Engineer: The target is Sb8, from Morganellaceae: MIPLPTIKDHCRIDSPHDDDLLRQYENAALQYALNYTDRKTLHVPEAGVIPPESQALILDEAVIQAILLLIGHWYENRTAVVVGQSVATLPFAVKALLQPYKRYCL

The starting nanobody, numbered sequentially along its chain, is: QVQLQESGGGLVQAGGSLRLSCAASGSMKHTIMTGWYRQAPGKEREFVAGIVMWRSPNYADSVKGRFTISRDNAKNTVYLQMNSLKPEDTAVYYCAVASQLAYQYAYSVQGYQIYWGQGTQVTVSS

Predicted complex (target, then binder):
């Protein structure tokens, strides 16, 4: 979905050691975005193809950025608790990027 | 809201080259895709080239290998490099951006909006 080099540049990783882990984090970030926005499906756009009229979350530049922030956050905190620091909550920007697409119960 | 301004059109001889530019202003964070379309007299508007985020560009078969789309994110500008131009390429070229609508603007129908530039004329003489 997102090119692996893009994910690795975001996380400042230069080896293939964690490639599978990064893909697992990507899948988790997708599920977070769907759950937060109360959407059942993701639409991956295709250039020159009109997206369907649906309630799917469309993978746009804001959603991509939210996913990258989530991956980076989980990657940084994949080990034991950092000595002398509390584990930070999710990056504030993740919710700000996703909030415009959030459905509200009617 | 996205505002688009095209430039770079003109008259060129067959076999020549032109580079079209499309400067975008406004918020681009909701962008689904960017691209170029063209419309010749008496024909429907047709897809020429497009970019979806980090994916490889896509091209219409009639321009593949001759045209190259690129994007400069720092300038919010999309380019269409047109090489080996043919008289059949004569058309008005339009820049387009598809943007995902916020839920409050798509209350009853989830959707997107396509924004179009004003168009730039490309004329290829034989």
């Amino acid at each position: 979905m997102i090119p692996l080099p893009t994910i690795k540049d975001h996380c400042r990783i230069d080896s293939p050691h964690d490639d599978d882990l990064l893909r697992q984090y990507e899948n988790a970030a997708l599920q977070y975005a769907l759950n937060y926005t109360d959407r059942k499906t993701l639409h991956v756009p295709e250039a020159g193809v009109i997206p369907p009229e649906s309630q799917a979350l469309i993978l746009d530049e804001a959603v991509i950025q939210a996913i990258l922030l989530l991956i980076g956050h989980w990657y940084e905190n994949r080990t034991a608790v950092v000595v002398g620091q509390s584990v930070a909550t999710l990056p504030f920007a993740v919710k700000a990027l996703l909030q415009p697409y959030k459905r509200y119960c009617l | 809201q996205v505002q688009l301004q095209e430039s770079g059109g003109g008259l060129v001889q067959a076999g020549g080259s032109l580079r079209l530019s499309c400067a975008a202003s406004g918020s681009m964070k909701h962008t689904i895709m960017t691209g170029w379309y063209r419309q010749a007299p008496g024909k429907e508007r047709e897809f020429v080239a497009g970019i979806v985020m980090w994916r490889s560009p896509n091209y219409a078969d009639s321009v593949k290998g001759r045209f190259t789309i690129s994007r400069d994110n720092a300038k919010n500008t999309v380019y269409l490099q047109m090489n080996s131009l043919k008289p059949e390429d004569t058309a008005v070229y339009y820049c387009a951006v598809a943007s995902q609508l916020a839920y409050q603007y798509a209350y009853s129908v989830q959707g997107y909006q396509i924004y179009w530039g004003q168009g730039t004329q490309v004329t290829v003489s034989s």

Analyst: All structures and binding outcomes here are computer predictions, not measurements.

Engineer: For the first trial, rate M28V with I32P as a modification to binding.

Analyst: Harmful, the prediction says. Binder Met28 only grazes target Glu61, and valine makes no lasting contact. In CDR1, Ile32 rests against target Pro45 and Ile58, whereas proline meets Asp60 instead. The pose shifts, and despite new contacts elsewhere, binder Lys29 and Thr31 lose their backbone hydrogen bonds to target Ala62 and Glu61. Proline may distort the loop. The starting design remains the parent sequence.

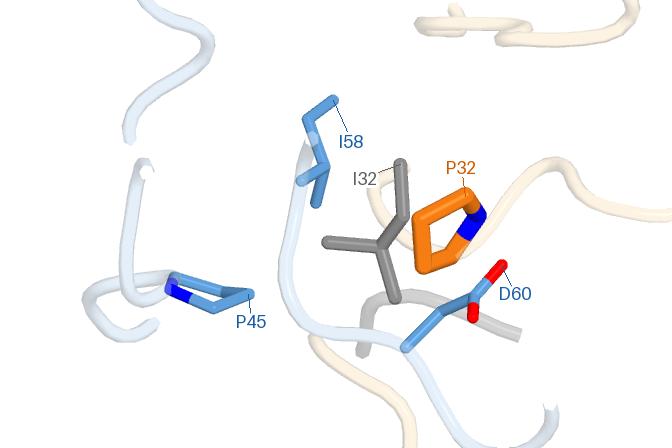
I32P near target Pro45, Ile58 and Asp60, with the old side chain gray, the new one orange and target residues blue. The close-ups each come from a single predicted structure, whose polar contacts are dashed; the text goes by what most predictions agree on, which may be fewer bonds.

Engineer: Is complex formation favoured or disfavoured by Q100R with Y107F?

Analyst: Strongly disfavoured in the model, which finds no reliable pose. In CDR3, Gln100 hydrogen-bonds to target Asp60 and the Ile58 backbone while lying against Ile58 and Tyr101. Arginine could complement Asp60's charge, but may not fit there. Binder Tyr107 has no stable contact to lose.

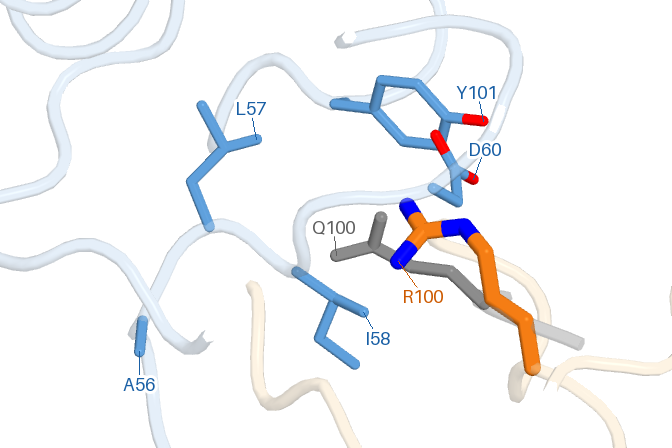
Q100R near target Ile58, Asp60 and Tyr101.

Engineer: Can you tell me whether T31Y with M53V improves or worsens binding?

Analyst: It worsens predicted binding greatly, leaving no trustworthy complex. Binder Thr31 sits against target Glu61, backbone bonded to backbone, and Met53 in CDR2 touches Glu61 and Ile64. Tyrosine might crowd that spot, or valine might fit less well than flexible methionine.

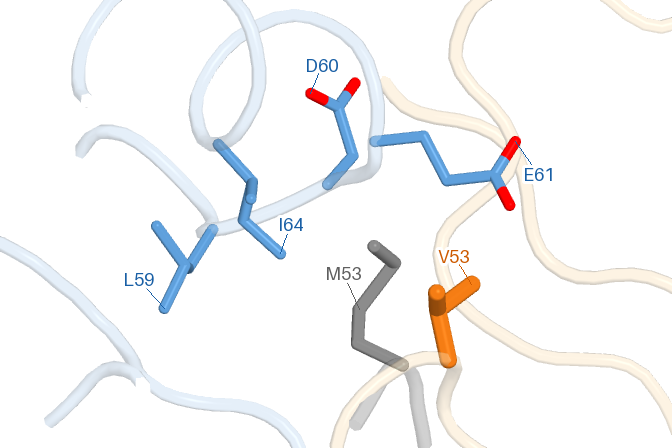
M53V near target Glu61 and Ile64.

Engineer: Does Y103F with Y112D improve binding, or is it a liability?

Analyst: It's a major predicted liability, with no dependable pose. Binder Tyr103 forms a backbone hydrogen bond with target Pro100 and leans on Lys102 and Arg103. Binder Tyr112 covers target Ile50 and Pro51, bonding to the latter's backbone. Phenylalanine keeps its ring, so I suspect the short, charged aspartate more, but neither is isolated.

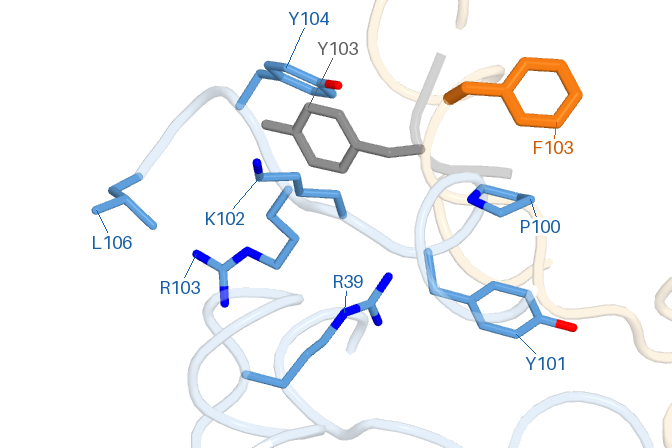
Y103F near target Pro100, Lys102 and Arg103.

Engineer: How would you rate W54Y with Q110Y?

Analyst: Beneficial, by prediction. In CDR2, Trp54 contacts target Pro3 and Ile64; tyrosine keeps both and adds Thr6, so the smaller ring may sit better. Binder Gln110 brushes target Glu53, while Tyr110 finds no consistent partner. Binder Arg55 gains a hydrogen bond to the target's Met1 backbone, though contacts with target Pro51 thin out. Both mutations enter the parent sequence.

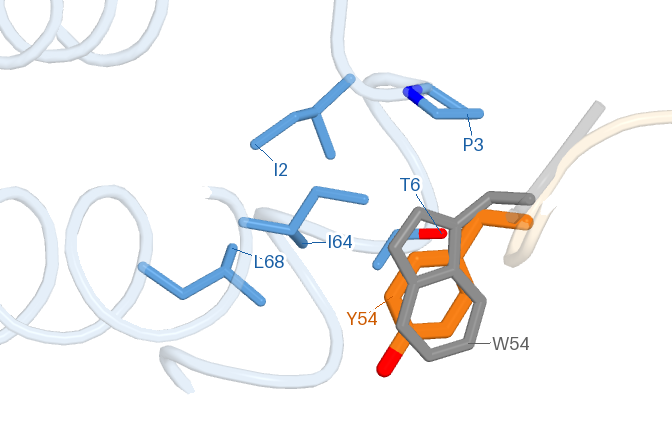
W54Y near target Pro3, Thr6 and Ile64.

Engineer: Do N58L and S108T favour or disfavour the complex?

Analyst: They disfavour it heavily in the prediction. Binder Asn58 touches target Ala47 and hydrogen-bonds to its backbone. Leucine keeps the touch, but its side chain cannot make the bond, which plausibly explains the loss. Binder position 108 has no lasting contact either way.

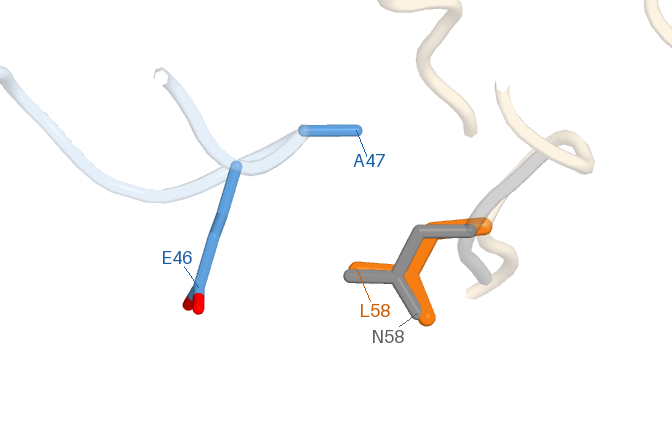
N58L near target Glu46 and Ala47.

Engineer: Do G50R and V52I improve or worsen binding?

Analyst: They are expected to worsen it severely, and no convincing pose emerges. In CDR2, Gly50 just reaches target Ala47, and Val52 nestles against Pro45, Glu46 and Ala47. Both replacements add bulk, perhaps more than this loop of the target allows.

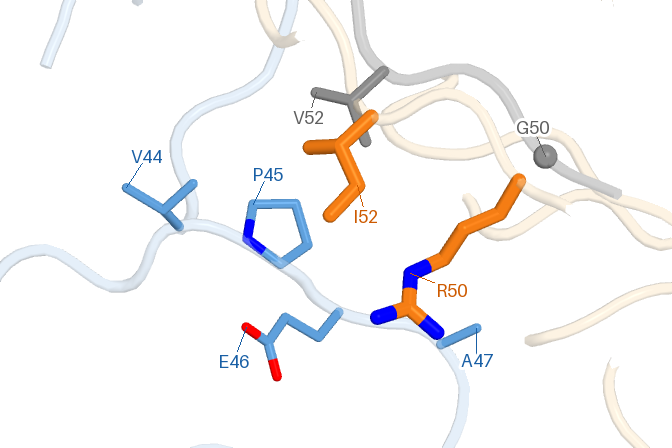
V52I and G50R near target Pro45, Glu46 and Ala47.

Engineer: Is I51K with Y112R an improvement or a liability?

Analyst: It improves predicted binding. Binder position 51 only skims target Ala47, before and after. In the parent sequence, Tyr112 lies on target Pro51 and Ile58; arginine lies on Ile50 and Ile58 and restores the hydrogen bond to Pro51's backbone. Its long chain and polar tip seem suited to doing both. Binder Ile32 and Met33 also gain contact with Pro51. Credit can't be divided, and both mutations join the parent sequence.

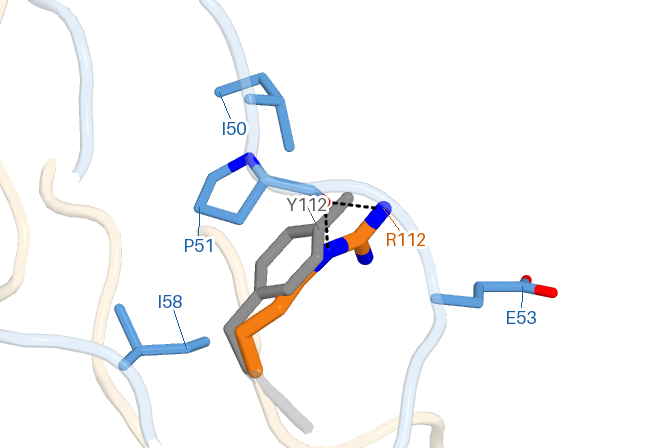
Y112R near target Ile50, Pro51 and Ile58.

Engineer: Rate M53A with Y54H.

Analyst: Very harmful, as modelled. Binder Met53 touches target Glu61, and Tyr54 spans Pro3, Thr6 and Ile64. Neither replacement holds a stable contact, suggesting alanine is too short and histidine too small or polar for this largely hydrophobic patch.

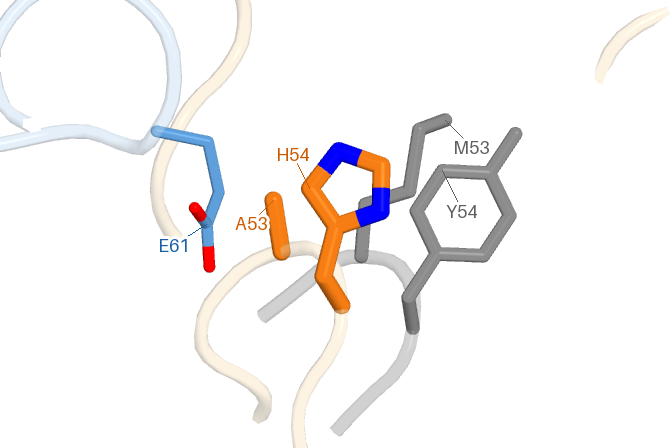
Y54H and M53A near target Glu61, with the old binder laid onto the new pose.

Engineer: Is complex formation favoured or disfavoured by I32A with M53V?

Analyst: Sharply disfavoured, according to the model. Binder Ile32 bridges target Pro45, Pro51 and Ile58, but alanine reaches only Pro45. Binder Val53 still meets target Glu61, so the lost hydrophobic coverage is the more visible explanation, although valine could contribute.

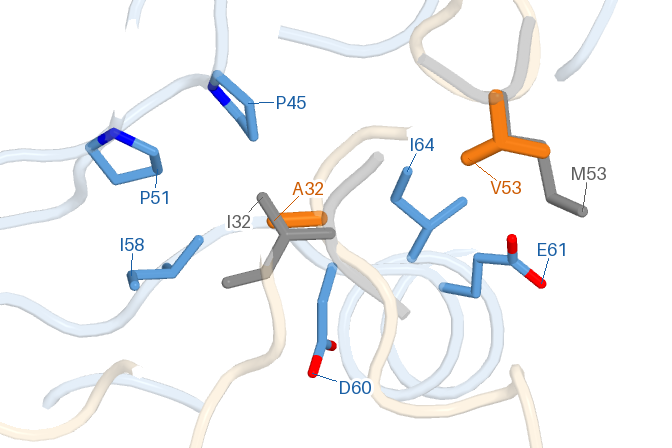
I32A and M53V near target Pro45, Pro51, Ile58 and Glu61.

Engineer: Can you tell me whether V52E with Y110H helps or hurts?

Analyst: It hurts predicted binding badly, with no credible pose. Glutamate replaces the binder's compact Val52 with a negative charge near target Glu46, possibly causing repulsion or crowding. Binder Tyr110, which now rests on target Glu53, also gives way to a smaller ring.

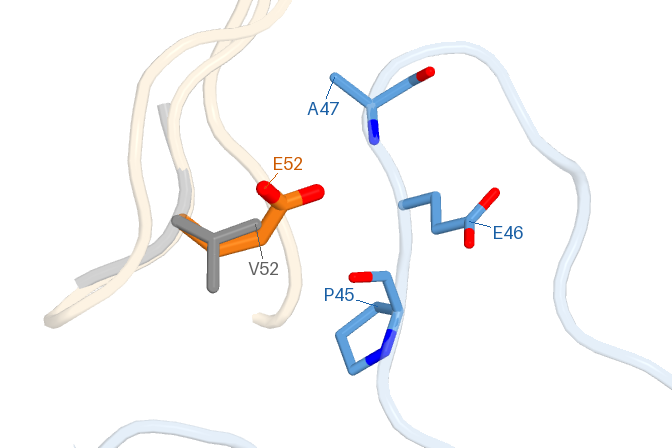
V52E near target Pro45, Glu46 and Ala47.

Engineer: Does I32L with G50Q improve binding, or is it a liability?

Analyst: It's a serious liability in the model, which cannot place the binder reliably. Leucine branches differently from binder Ile32 and may miss its fit against target Pro45, Pro51 and Ile58. Glutamine, like arginine earlier, adds bulk where binder Gly50 lies beside target Ala47 and Gly48. Either could be responsible.

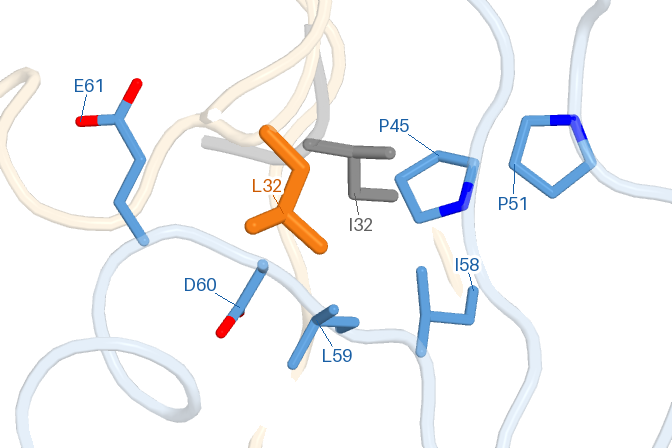
I32L near target Pro45, Pro51 and Ile58, with the variant laid onto the earlier design's pose.

Engineer: What is your rating of Q100W with Y110H?

Analyst: Very harmful, the prediction indicates, with no settled pose. Tryptophan probably cannot reproduce binder Gln100's hydrogen bonds to target Ile58 and Asp60. Histidine again replaces the binder tyrosine touching target Glu53, so the blame stays uncertain.

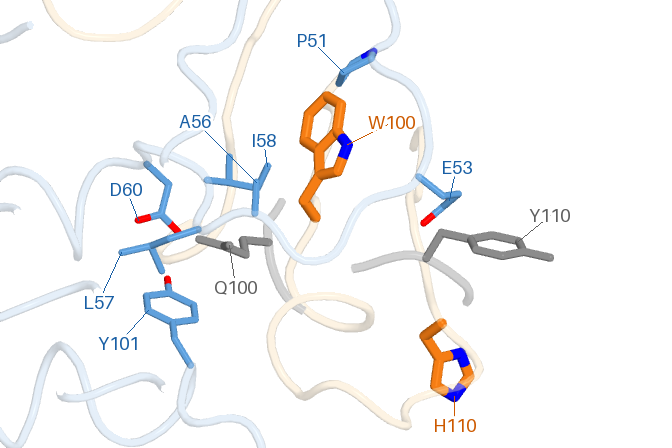
Q100W and Y110H near target Glu53, Ile58, Asp60 and Tyr101.

Engineer: Do T31D and Q100P favour or disfavour the complex?

Analyst: They strongly disfavour it in the model, and no pose is dependable. Aspartate puts a negative charge where binder Thr31 meets target Glu61. Proline removes the amide that binder Gln100 offers target Ile58 and Asp60, and may stiffen CDR3.

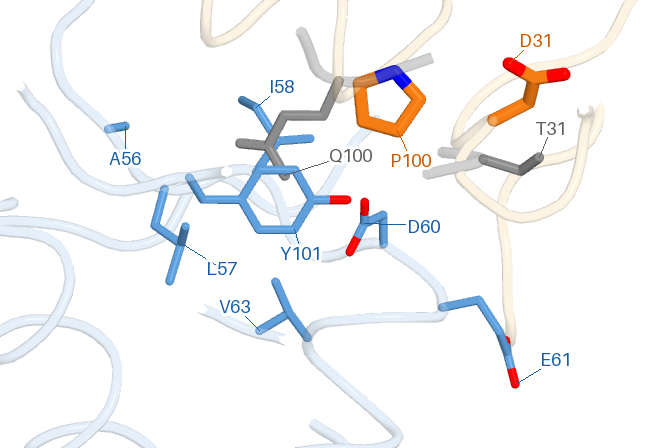
Q100P and T31D near target Ile58, Asp60 and Glu61.

Engineer: Does Q100T with I114K improve or worsen binding?

Analyst: It worsens predicted binding greatly, leaving the pose unresolved. Threonine is polar, but perhaps too short for binder Gln100's bonds to target Ile58 and Asp60. Lysine brings charge to binder Ile114's hydrophobic contact with target Ile50.

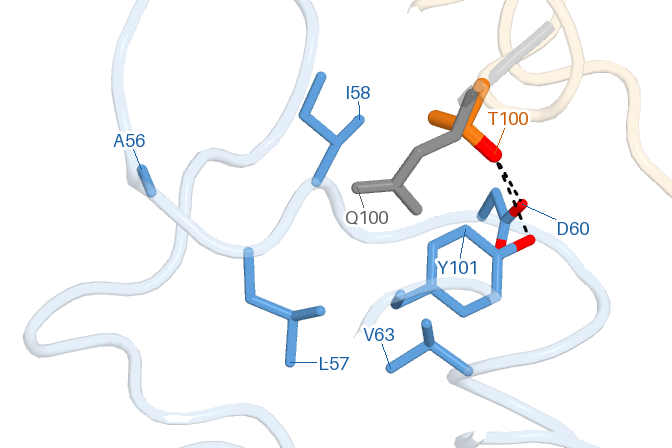
Q100T near target Ile58, Asp60 and Tyr101.

Engineer: Is Q100K with Y110G a gain or a liability?

Analyst: A large predicted liability, without a reliable complex. Glycine removes the binder ring that touches target Glu53. Lysine, like arginine, could pair with target Asp60, yet charge apparently cannot replace binder Gln100's shape and bonding. Each change at that position has a companion mutation, so this remains an inference.

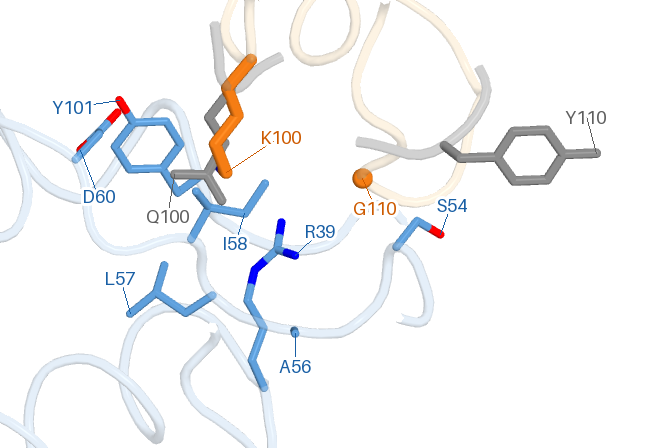
Q100K and Y110G near target Ile58, Asp60 and Tyr101.

Engineer: Rate Y54S with R55L.

Analyst: Highly harmful by prediction, with no believable pose. Serine lacks the ring that binder Tyr54 lays across target Pro3, Thr6 and Ile64. Leucine lacks the polar tip with which binder Arg55 can bond to the target's Met1 backbone.

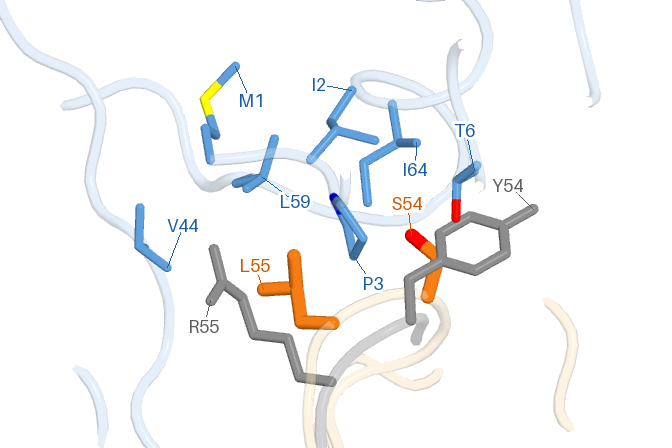
R55L and Y54S near target Met1, Pro3, Thr6 and Ile64.

Engineer: Which design comes out best overall?

Analyst: The one carrying I51K, W54Y, Q110Y and Y112R, predicted with a confident interface to bind far better than the start: QVQLQESGGGLVQAGGSLRLSCAASGSMKHTIMTGWYRQAPGKEREFVAGKVMYRSPNYADSVKGRFTISRDNAKNTVYLQMNSLKPEDTAVYYCAVASQLAYQYAYSVYGRQIYWGQGTQVTVSS

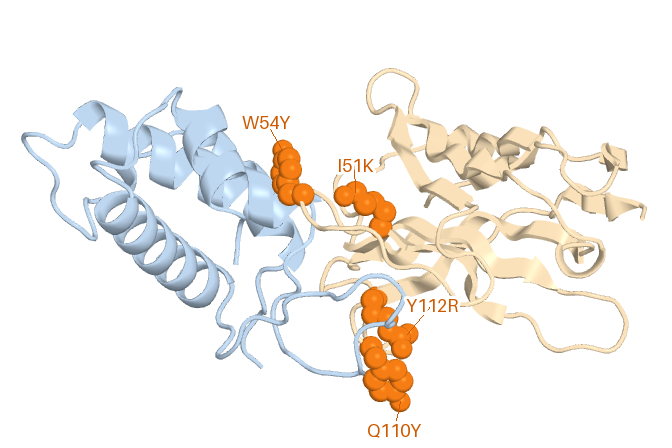
The final complex, with the target pale blue, the binder pale orange and side chains that differ from the start as orange spheres.

Engineer: What does this target want from a binder?

Analyst: The predictions favour close hydrophobic packing combined with hydrogen bonds to the target's backbone. In CDR1, that means Ile32 against target Pro45, Pro51 and Ile58, with Lys29 and Thr31 bonded to the Ala62 and Glu61 backbone. Target Glu61 also receives binder Met53 and a salt bridge from framework Arg71.

In CDR2, they favour compact Gly50 and Val52 beside target Ala47, Asn58 bonding to its backbone, and a large ring, preferably Tyr54, over target Pro3, Thr6 and Ile64. In CDR3, they favour Gln100's amide at target Ile58 and Asp60, Tyr103 along Pro100, and long, polar-tipped Arg112 by Ile50 and Pro51.

Because mutations come in pairs, individual preferences are inferred. The predictions argue against replacing binder Gln100 or Ile32, enlarging positions 50 and 52, trimming 53 and 54 to small side chains, or placing acids at 31, 52 and 112.